# Changing a minibinder against a 2'-5' RNA ligase family protein

The target is a 2'-5' RNA ligase family protein from a candidate division WOR-3 bacterium: MSSINFSIIALPKLERELDFIQLRERYAPTLIQLDPHIRITQPWVPAELGEVMMAIEFVSQLRKKLSPLAFSAENWQAAGELIIGPITQGTTELLAIREKITGAEPLSLLKPDIDNALSLILFRVPVDQERARAVAEANRIGRTLGVVDSLILIRTLPDGTWHRVARFPFGVGRVDFYEPLIL

The starting design is a minibinder of 65 residues: MYILRRALDDDGRVVSRNVDEDGDPPEDNDAIDLWLEMLLAAGRIPQGEYTPEEAVEIVEDFKRR

Predicted starting complex, target first:
Amino acid sequence: MSSINFSIIALPKLERELDFIQLRERYAPTLIQLDPHIRITQPWVPAELGEVMMAIEFVSQLRKKLSPLAFSAENWQAAGELIIGPITQGTTELLAIREKITGAEPLSLLKPDIDNALSLILFRVPVDQERARAVAEANRIGRTLGVVDSLILIRTLPDGTWHRVARFPFGVGRVDFYEPLIL
Amino acid sequence: MYILRRALDDDGRVVSRNVDEDGDPPEDNDAIDLWLEMLLAAGRIPQGEYTPEEAVEIVEDFKRR
């Protein structure tokens, strides 16, 4: 996407986090990209700042009803340039979160493609041969457990640079707001 | 009274926060608190102190747009 865009993701705490970070550094050391994450909404381009603020208000209320959840991901594979692992435990709970966020205004049009089931996205490797090697190494690392205890609203620039806009902890806690909150 | 300032989260990232006179944030965000923190993060209001009456007017004015 060539526009500045927003999305809601989970940035889970992973059992094998260091292994996957080292793998990314081996195969994509210079590429600007997100840490391992789960997509909650499709990326979107708000028409005005008030739309983002209304979305934040909505998610701020919803997250109070959520609890930290454990999940597992495995069977690492290529999906385009991405290396992903399908989520094999915790799917029902994560889908319920996605449905709650994208099932009502202001975010009702942001549901990800239904065929693009829940996956943990590790990182992107543009070169086919290197990506195949990274997939093989990811499968040698194997299954990871993880915990989702918050949602993150991110802003992504056309060059792939990204930053946190807001963090929504599940249950008790305060929403954090990062600068800049701009379009 | 709302006291809006920039603070650090547990990871050292700069966040916008409402705090009390001791510098401690309330345990939870109320609706006005949430909007003021957003407006601070958006650069629409400066850091500083806001009476409850000022805070309500600022938030309601922005939401009417």

The site on the target has two parts. A helix presents the nonpolar Met53, Met54 and Ile56 alongside Glu57, Ser60 and Lys64. A stretch of loop and strand runs from Arg174 to Leu181, mixing the acidic Asp176 and Glu179 with the aromatic Phe177 and Tyr178, with Arg164 nearby. The binder meets this stretch with its first two strands and a loop, while its first helix spans both parts.

All structures and outcomes here are computed predictions, and none has been checked by experiment.

## Trial 1: D9N

What happens with D9N, in the binder's first strand? It comes out ahead of the starting design in the prediction and becomes the running best. Binder Asp9 sits close to another negative charge, the target's Asp176. Asparagine is similar in size but neutral, and it hydrogen-bonds to that residue, so the gain probably comes from turning a repulsion into an attraction.

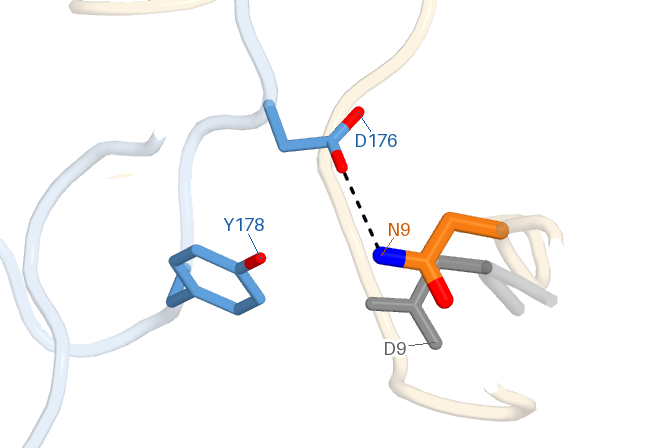
D9N beside target Asp176 and Tyr178, with the old side chain in gray, the new one in orange and target residues in blue. The close-ups each come from a single predicted structure, whose polar contacts are dashed; only those that persist from model to model count as bonds in the text.

## Trial 2: R6N and D33G

How does R6N in the first strand fare alongside D33G in the first helix? The pair comes out far behind in the prediction. Two salt bridges disappear: binder Arg6 to target Glu179, and binder Asp33 to target Arg174. The short Asn6 hardly reaches its partner, and glycine has no side chain to offer. This trial alone cannot say which loss matters more.

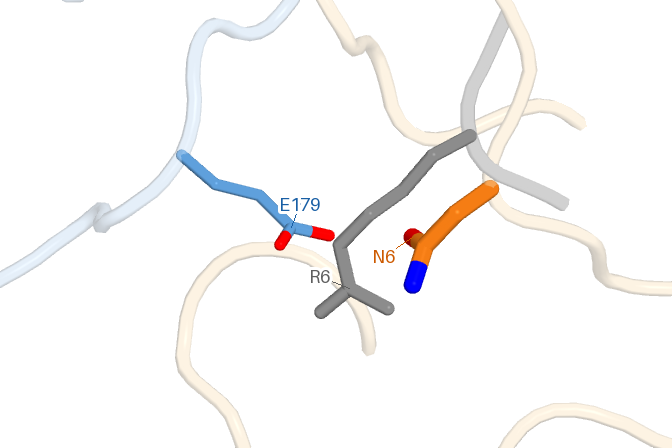
R6N next to target Glu179.

## Trial 3: E27L

What does E27L do in the binder's loop? The prediction puts it behind the running best. Glu27 only grazes the target's Gly173 and Arg174, and leucine finds no lasting contact. Losing a negative charge near an arginine may matter, but the direct contacts explain little.

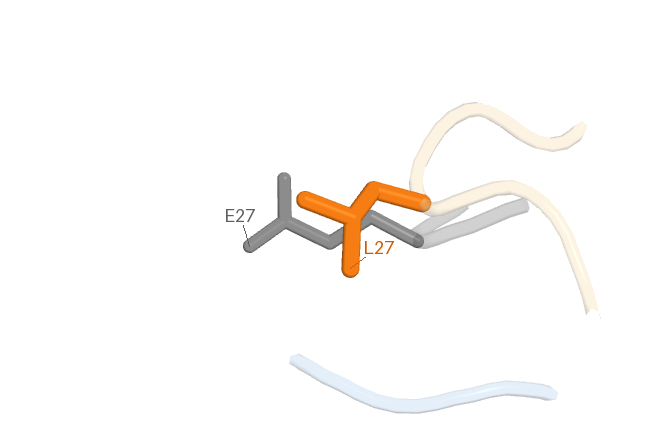
E27L, with no target residue close enough to draw.

## Trial 4: N9L and P25E

Where do N9L in the first strand and P25E in the loop leave the design? It comes out behind in the prediction. Leucine's side chain cannot make the hydrogen bond from position 9 to target Asp176. Binder Pro25 rests against target Arg174, whereas glutamate scarcely meets it despite the opposite charge. Either loss could account for the result.

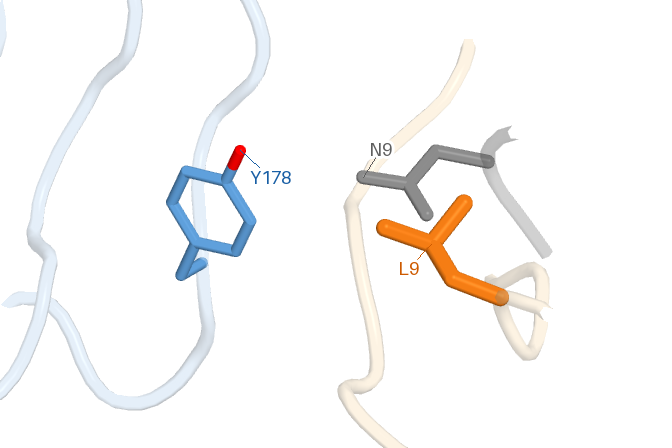
N9L near target Tyr178, with the old binder laid onto the new pose.

## Trial 5: D28T and A41Y

What about D28T in the loop together with A41Y in the first helix? This design lands far behind in the prediction. Binder Thr28 adds a hydrogen bond to the backbone of target Gly173. Tyr41 keeps alanine's backbone bond to target Leu181 but no longer packs against that residue, and binder Asn9 loses its bond to target Asp176. The large ring may fit poorly, though neither change is tested alone.

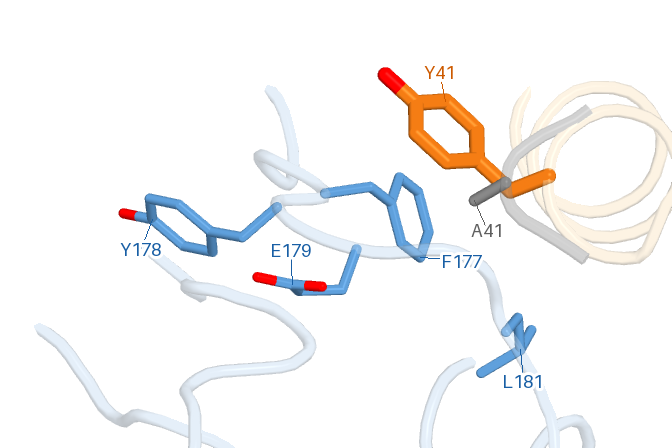
A41Y among target Phe177, Tyr178, Glu179 and Leu181.

## Trial 6: L34F

Does L34F, in the first helix, make a difference? It comes out about level in the prediction and is not kept. Binder Leu34 lies against the target's Glu57, Ser60, Val175 and Phe177. Phenylalanine keeps these neighbors and also reaches Ile56, while binder Trp35 loses touch with target Met54. The position seems to accept either hydrophobic side chain.

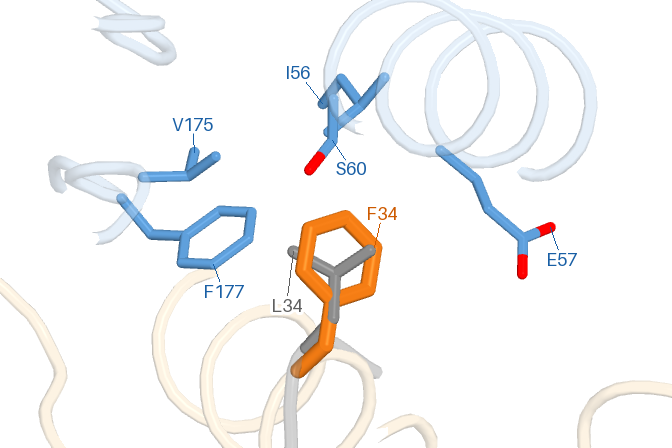
L34F with target Ile56, Glu57, Ser60, Val175 and Phe177.

## Trial 7: A42V

How does A42V, further along that helix, compare? In the prediction it falls behind. Valine keeps alanine's contact with target Leu181 and adds Leu183, but binder Met38 no longer reaches Leu181. The branched side chain may gain its own contact by disturbing a neighbor's more useful one.

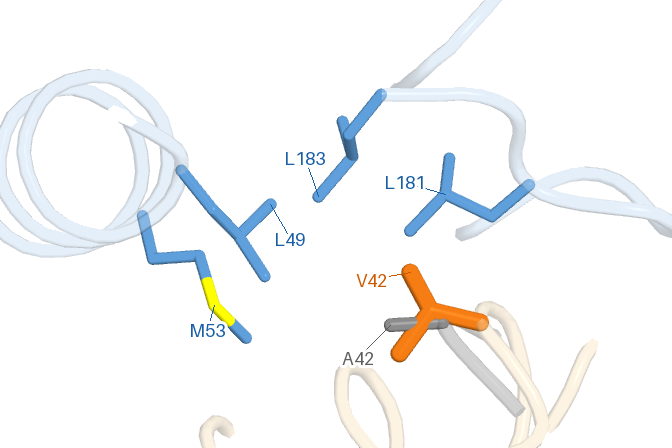
A42V with target Leu49, Met53, Leu181 and Leu183.

## Trial 8: N29Q and E49R

What follows from N29Q in the loop and E49R in the third strand? Together they come out ahead in the prediction, and both join the running best. Like asparagine, binder Gln29 lies against target Arg174 and hydrogen-bonds to the backbone of Val175, but its longer side chain also packs against that valine. Position 49 has no stable target contact before or after. The extra packing is a plausible cause, although the charge reversal could contribute.

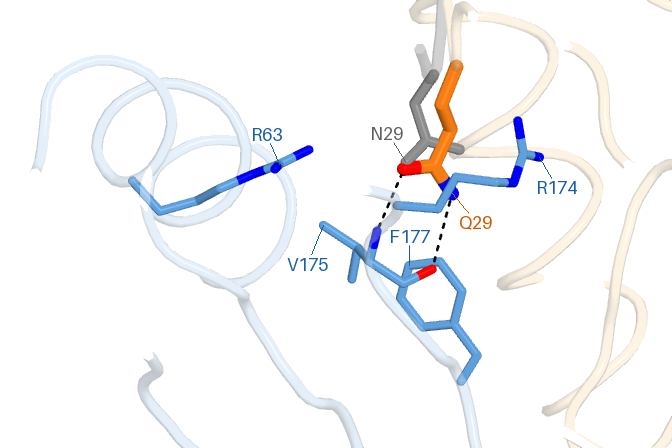
N29Q with target Arg63, Arg174, Val175 and Phe177.

## Trial 9: N9Q and M38S

How do N9Q in the first strand and M38S in the first helix fare? The prediction places them far behind. Binder Met38 spans a hydrophobic patch formed by the target's Met53, Ile56, Phe177 and Leu181, of which the small, polar serine reaches only Phe177. Binder Gln9 also loses the hydrogen bond to target Asp176. Uncovering the patch is probably costly, but the two effects cannot be separated.

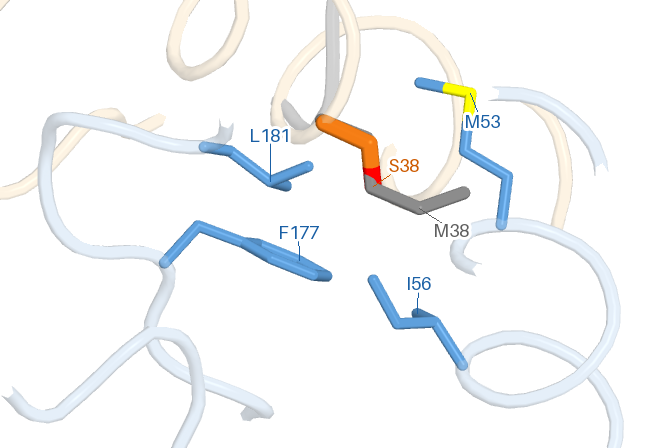
M38S facing target Met53, Ile56, Phe177 and Leu181.

## Trial 10: V14Y and V15H

What do V14Y and V15H, neighbors in the second strand, bring? They come out behind in the prediction. Binder Tyr14 gains packing and a backbone hydrogen bond with target Glu179. However, Val15 covers the target's Asp176, Phe177 and Tyr178, and histidine retains only Tyr178. Binder Arg13 also leaves target Arg164 and Tyr178 for His163. The losses appear to outweigh the gains.

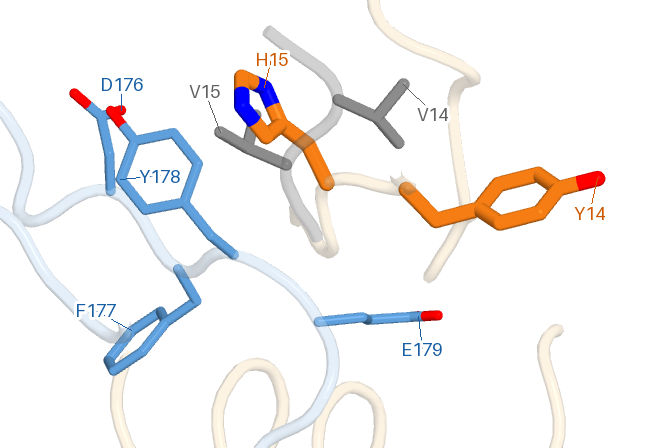
V14Y and V15H along target Asp176, Phe177, Tyr178 and Glu179.

## Trial 11: E37D and M38I

What is the effect of E37D and M38I, both in the first helix? The design drops far behind in the prediction. Binder Asp37 preserves glutamate's salt bridge to target Arg174 and its contact with Phe177. Ile38 falls short of target Leu181, and binder Leu39 loses target Met53. This suggests that methionine's long, unbranched chain suits the patch, though the shorter acid may also carry a cost.

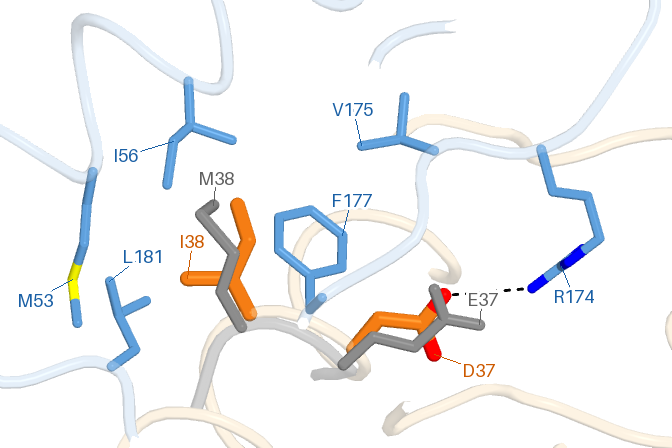
E37D and M38I with target Met53, Ile56, Arg174, Val175, Phe177 and Leu181.

## Trial 12: D33G

What does D33G do on its own? It finishes roughly level in the prediction, so the running best stays. The salt bridge from binder Asp33 to target Arg174 vanishes at little apparent cost. That points to R6N as the likelier source of the large drop in trial 2, although the running best has changed since then.

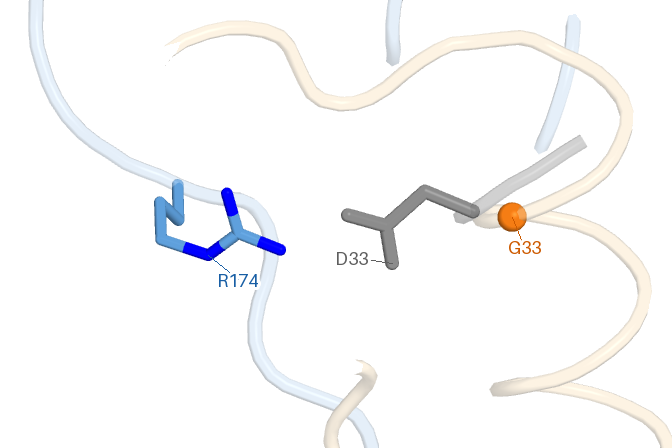
D33G beside target Arg174.

## Trial 13: R13D and S16P

How do R13D and S16P, both in the second strand, compare? The prediction has them ahead, and both are carried forward. Binder Arg13 sits against the target's likewise positive Arg164, whereas aspartate forms a salt bridge with it and still touches Tyr178. Pro16 gives up serine's backbone hydrogen bond to target Phe177 and instead packs against Phe177 and Glu179. Charge pairing and new packing could each contribute.

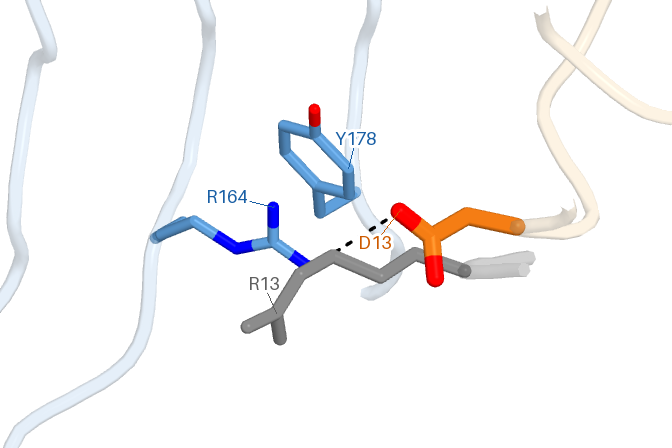
R13D with target Arg164 and Tyr178.

## Trial 14: A31K

What happens with A31K, early in the first helix? It comes out far behind in the prediction. Binder Ala31 just brushes target Glu57, while lysine presses against Glu57 and Gln61, and the binder shifts on the target. Its Asp30 gains contacts with target Gln61 and Lys64, but its Arg6 and Asn9 lose their bonds to target Glu179 and Asp176. There seems to be too little room for lysine in the original pose.

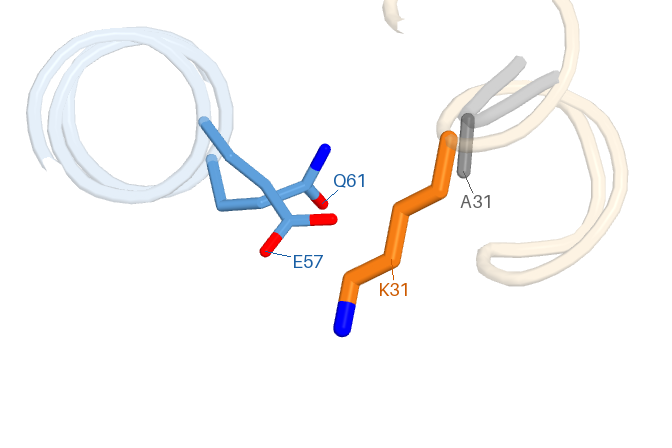
A31K next to target Glu57 and Gln61.

## Trial 15: R17A and A31K

And if R17A, in the second strand, accompanies A31K? This pair is also far behind in the prediction. Alanine removes binder Arg17's salt bridge to target Asp176 and its hydrogen bond to the backbone of Val175. Lys31 meets target Gln61, and the binder again moves. Since A31K alone causes a large drop, the cost of R17A remains unclear.

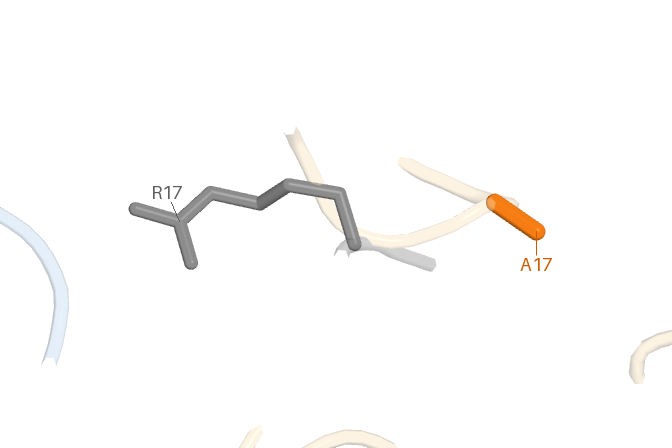
R17A, with the old binder laid onto the new pose and no target residue close enough to draw.

## Trial 16: D33S

Where does D33S, in the first helix, land? It is about even with the running best in the prediction and is not adopted. Binder Ser33 makes no lasting target contact, and the salt bridges to target Arg174 from both Asp33 and Glu37 are lost. As with glycine, the charge at position 33 looks dispensable.

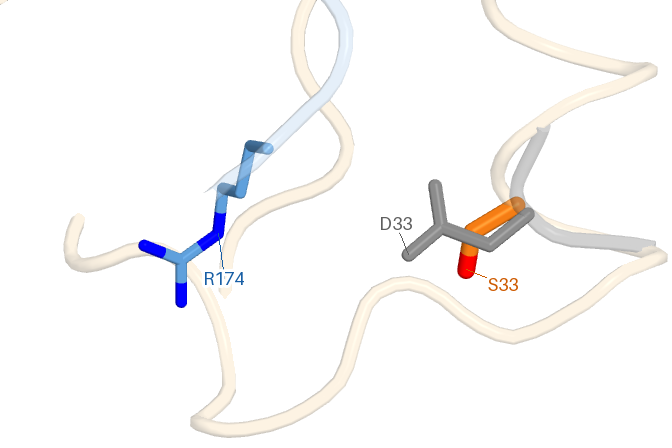
D33S near target Arg174.

## Trial 17: P26S and A31K

How does P26S in the loop combine with A31K? The result is far behind in the prediction. Binder Ser26 loses proline's backbone hydrogen bond to target Arg174. Lys31 lies against target Gln61, the pose moves, and binder Arg6 and Asn9 lose their polar links. The same pattern appears in every design with Lys31, which makes it the likely main cause.

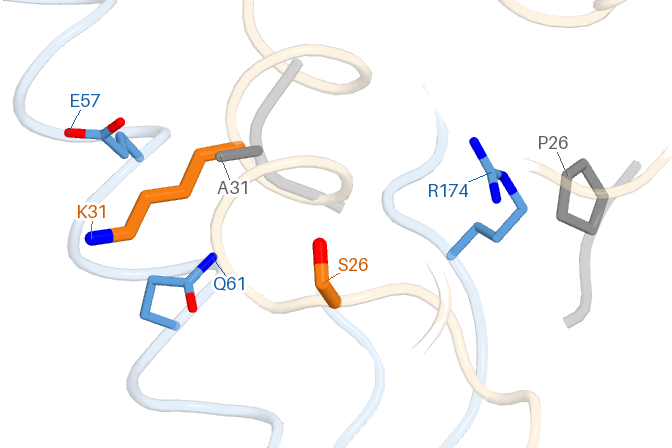
P26S and A31K with target Glu57, Gln61 and Arg174.

## The final design

The overall best is the design from trial 13, carrying D9N, R13D, S16P, N29Q and E49R. It comes out far ahead of the start in the prediction, with a confidently modelled interface.

Its sequence is: MYILRRALNDDGDVVPRNVDEDGDPPEDQDAIDLWLEMLLAAGRIPQGRYTPEEAVEIVEDFKRR

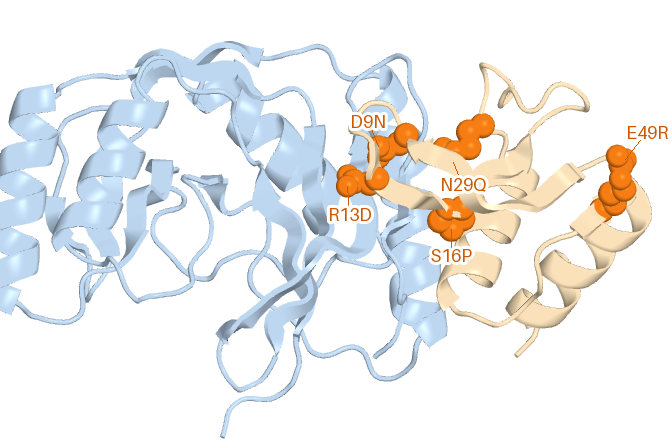
The final complex, with the target in pale blue, the binder in pale orange and side chains that differ from the start as orange spheres.

## What this target wants from a binder

The predictions favor a hydrophobic helix face, built on binder Leu34, Trp35 and Met38, over the target's Met53, Ile56, Phe177 and Leu181. Position 34 takes leucine or phenylalanine. Position 38 appears to prefer methionine, although its replacements come only in paired changes. Alanine is favored at 31 and 42, and possibly at 41.

Along the target's strands and loop, the predictions favor matched polar partners: binder Arg6 for target Glu179, Asn9 for Asp176, and Asp13 for Arg164. The best design also packs Val15, Pro16 and Gln29 against this stretch, though the evidence for positions 6, 13, 15, 16 and 29 comes from paired changes. Not every salt bridge matters, as binder position 33 shows.

The predictions argue against an acid at binder position 9, leucine at 27, lysine at 31 and valine at 42. Above all, they disfavor added bulk that wins a local contact while shifting the binder's first strand away from its partners.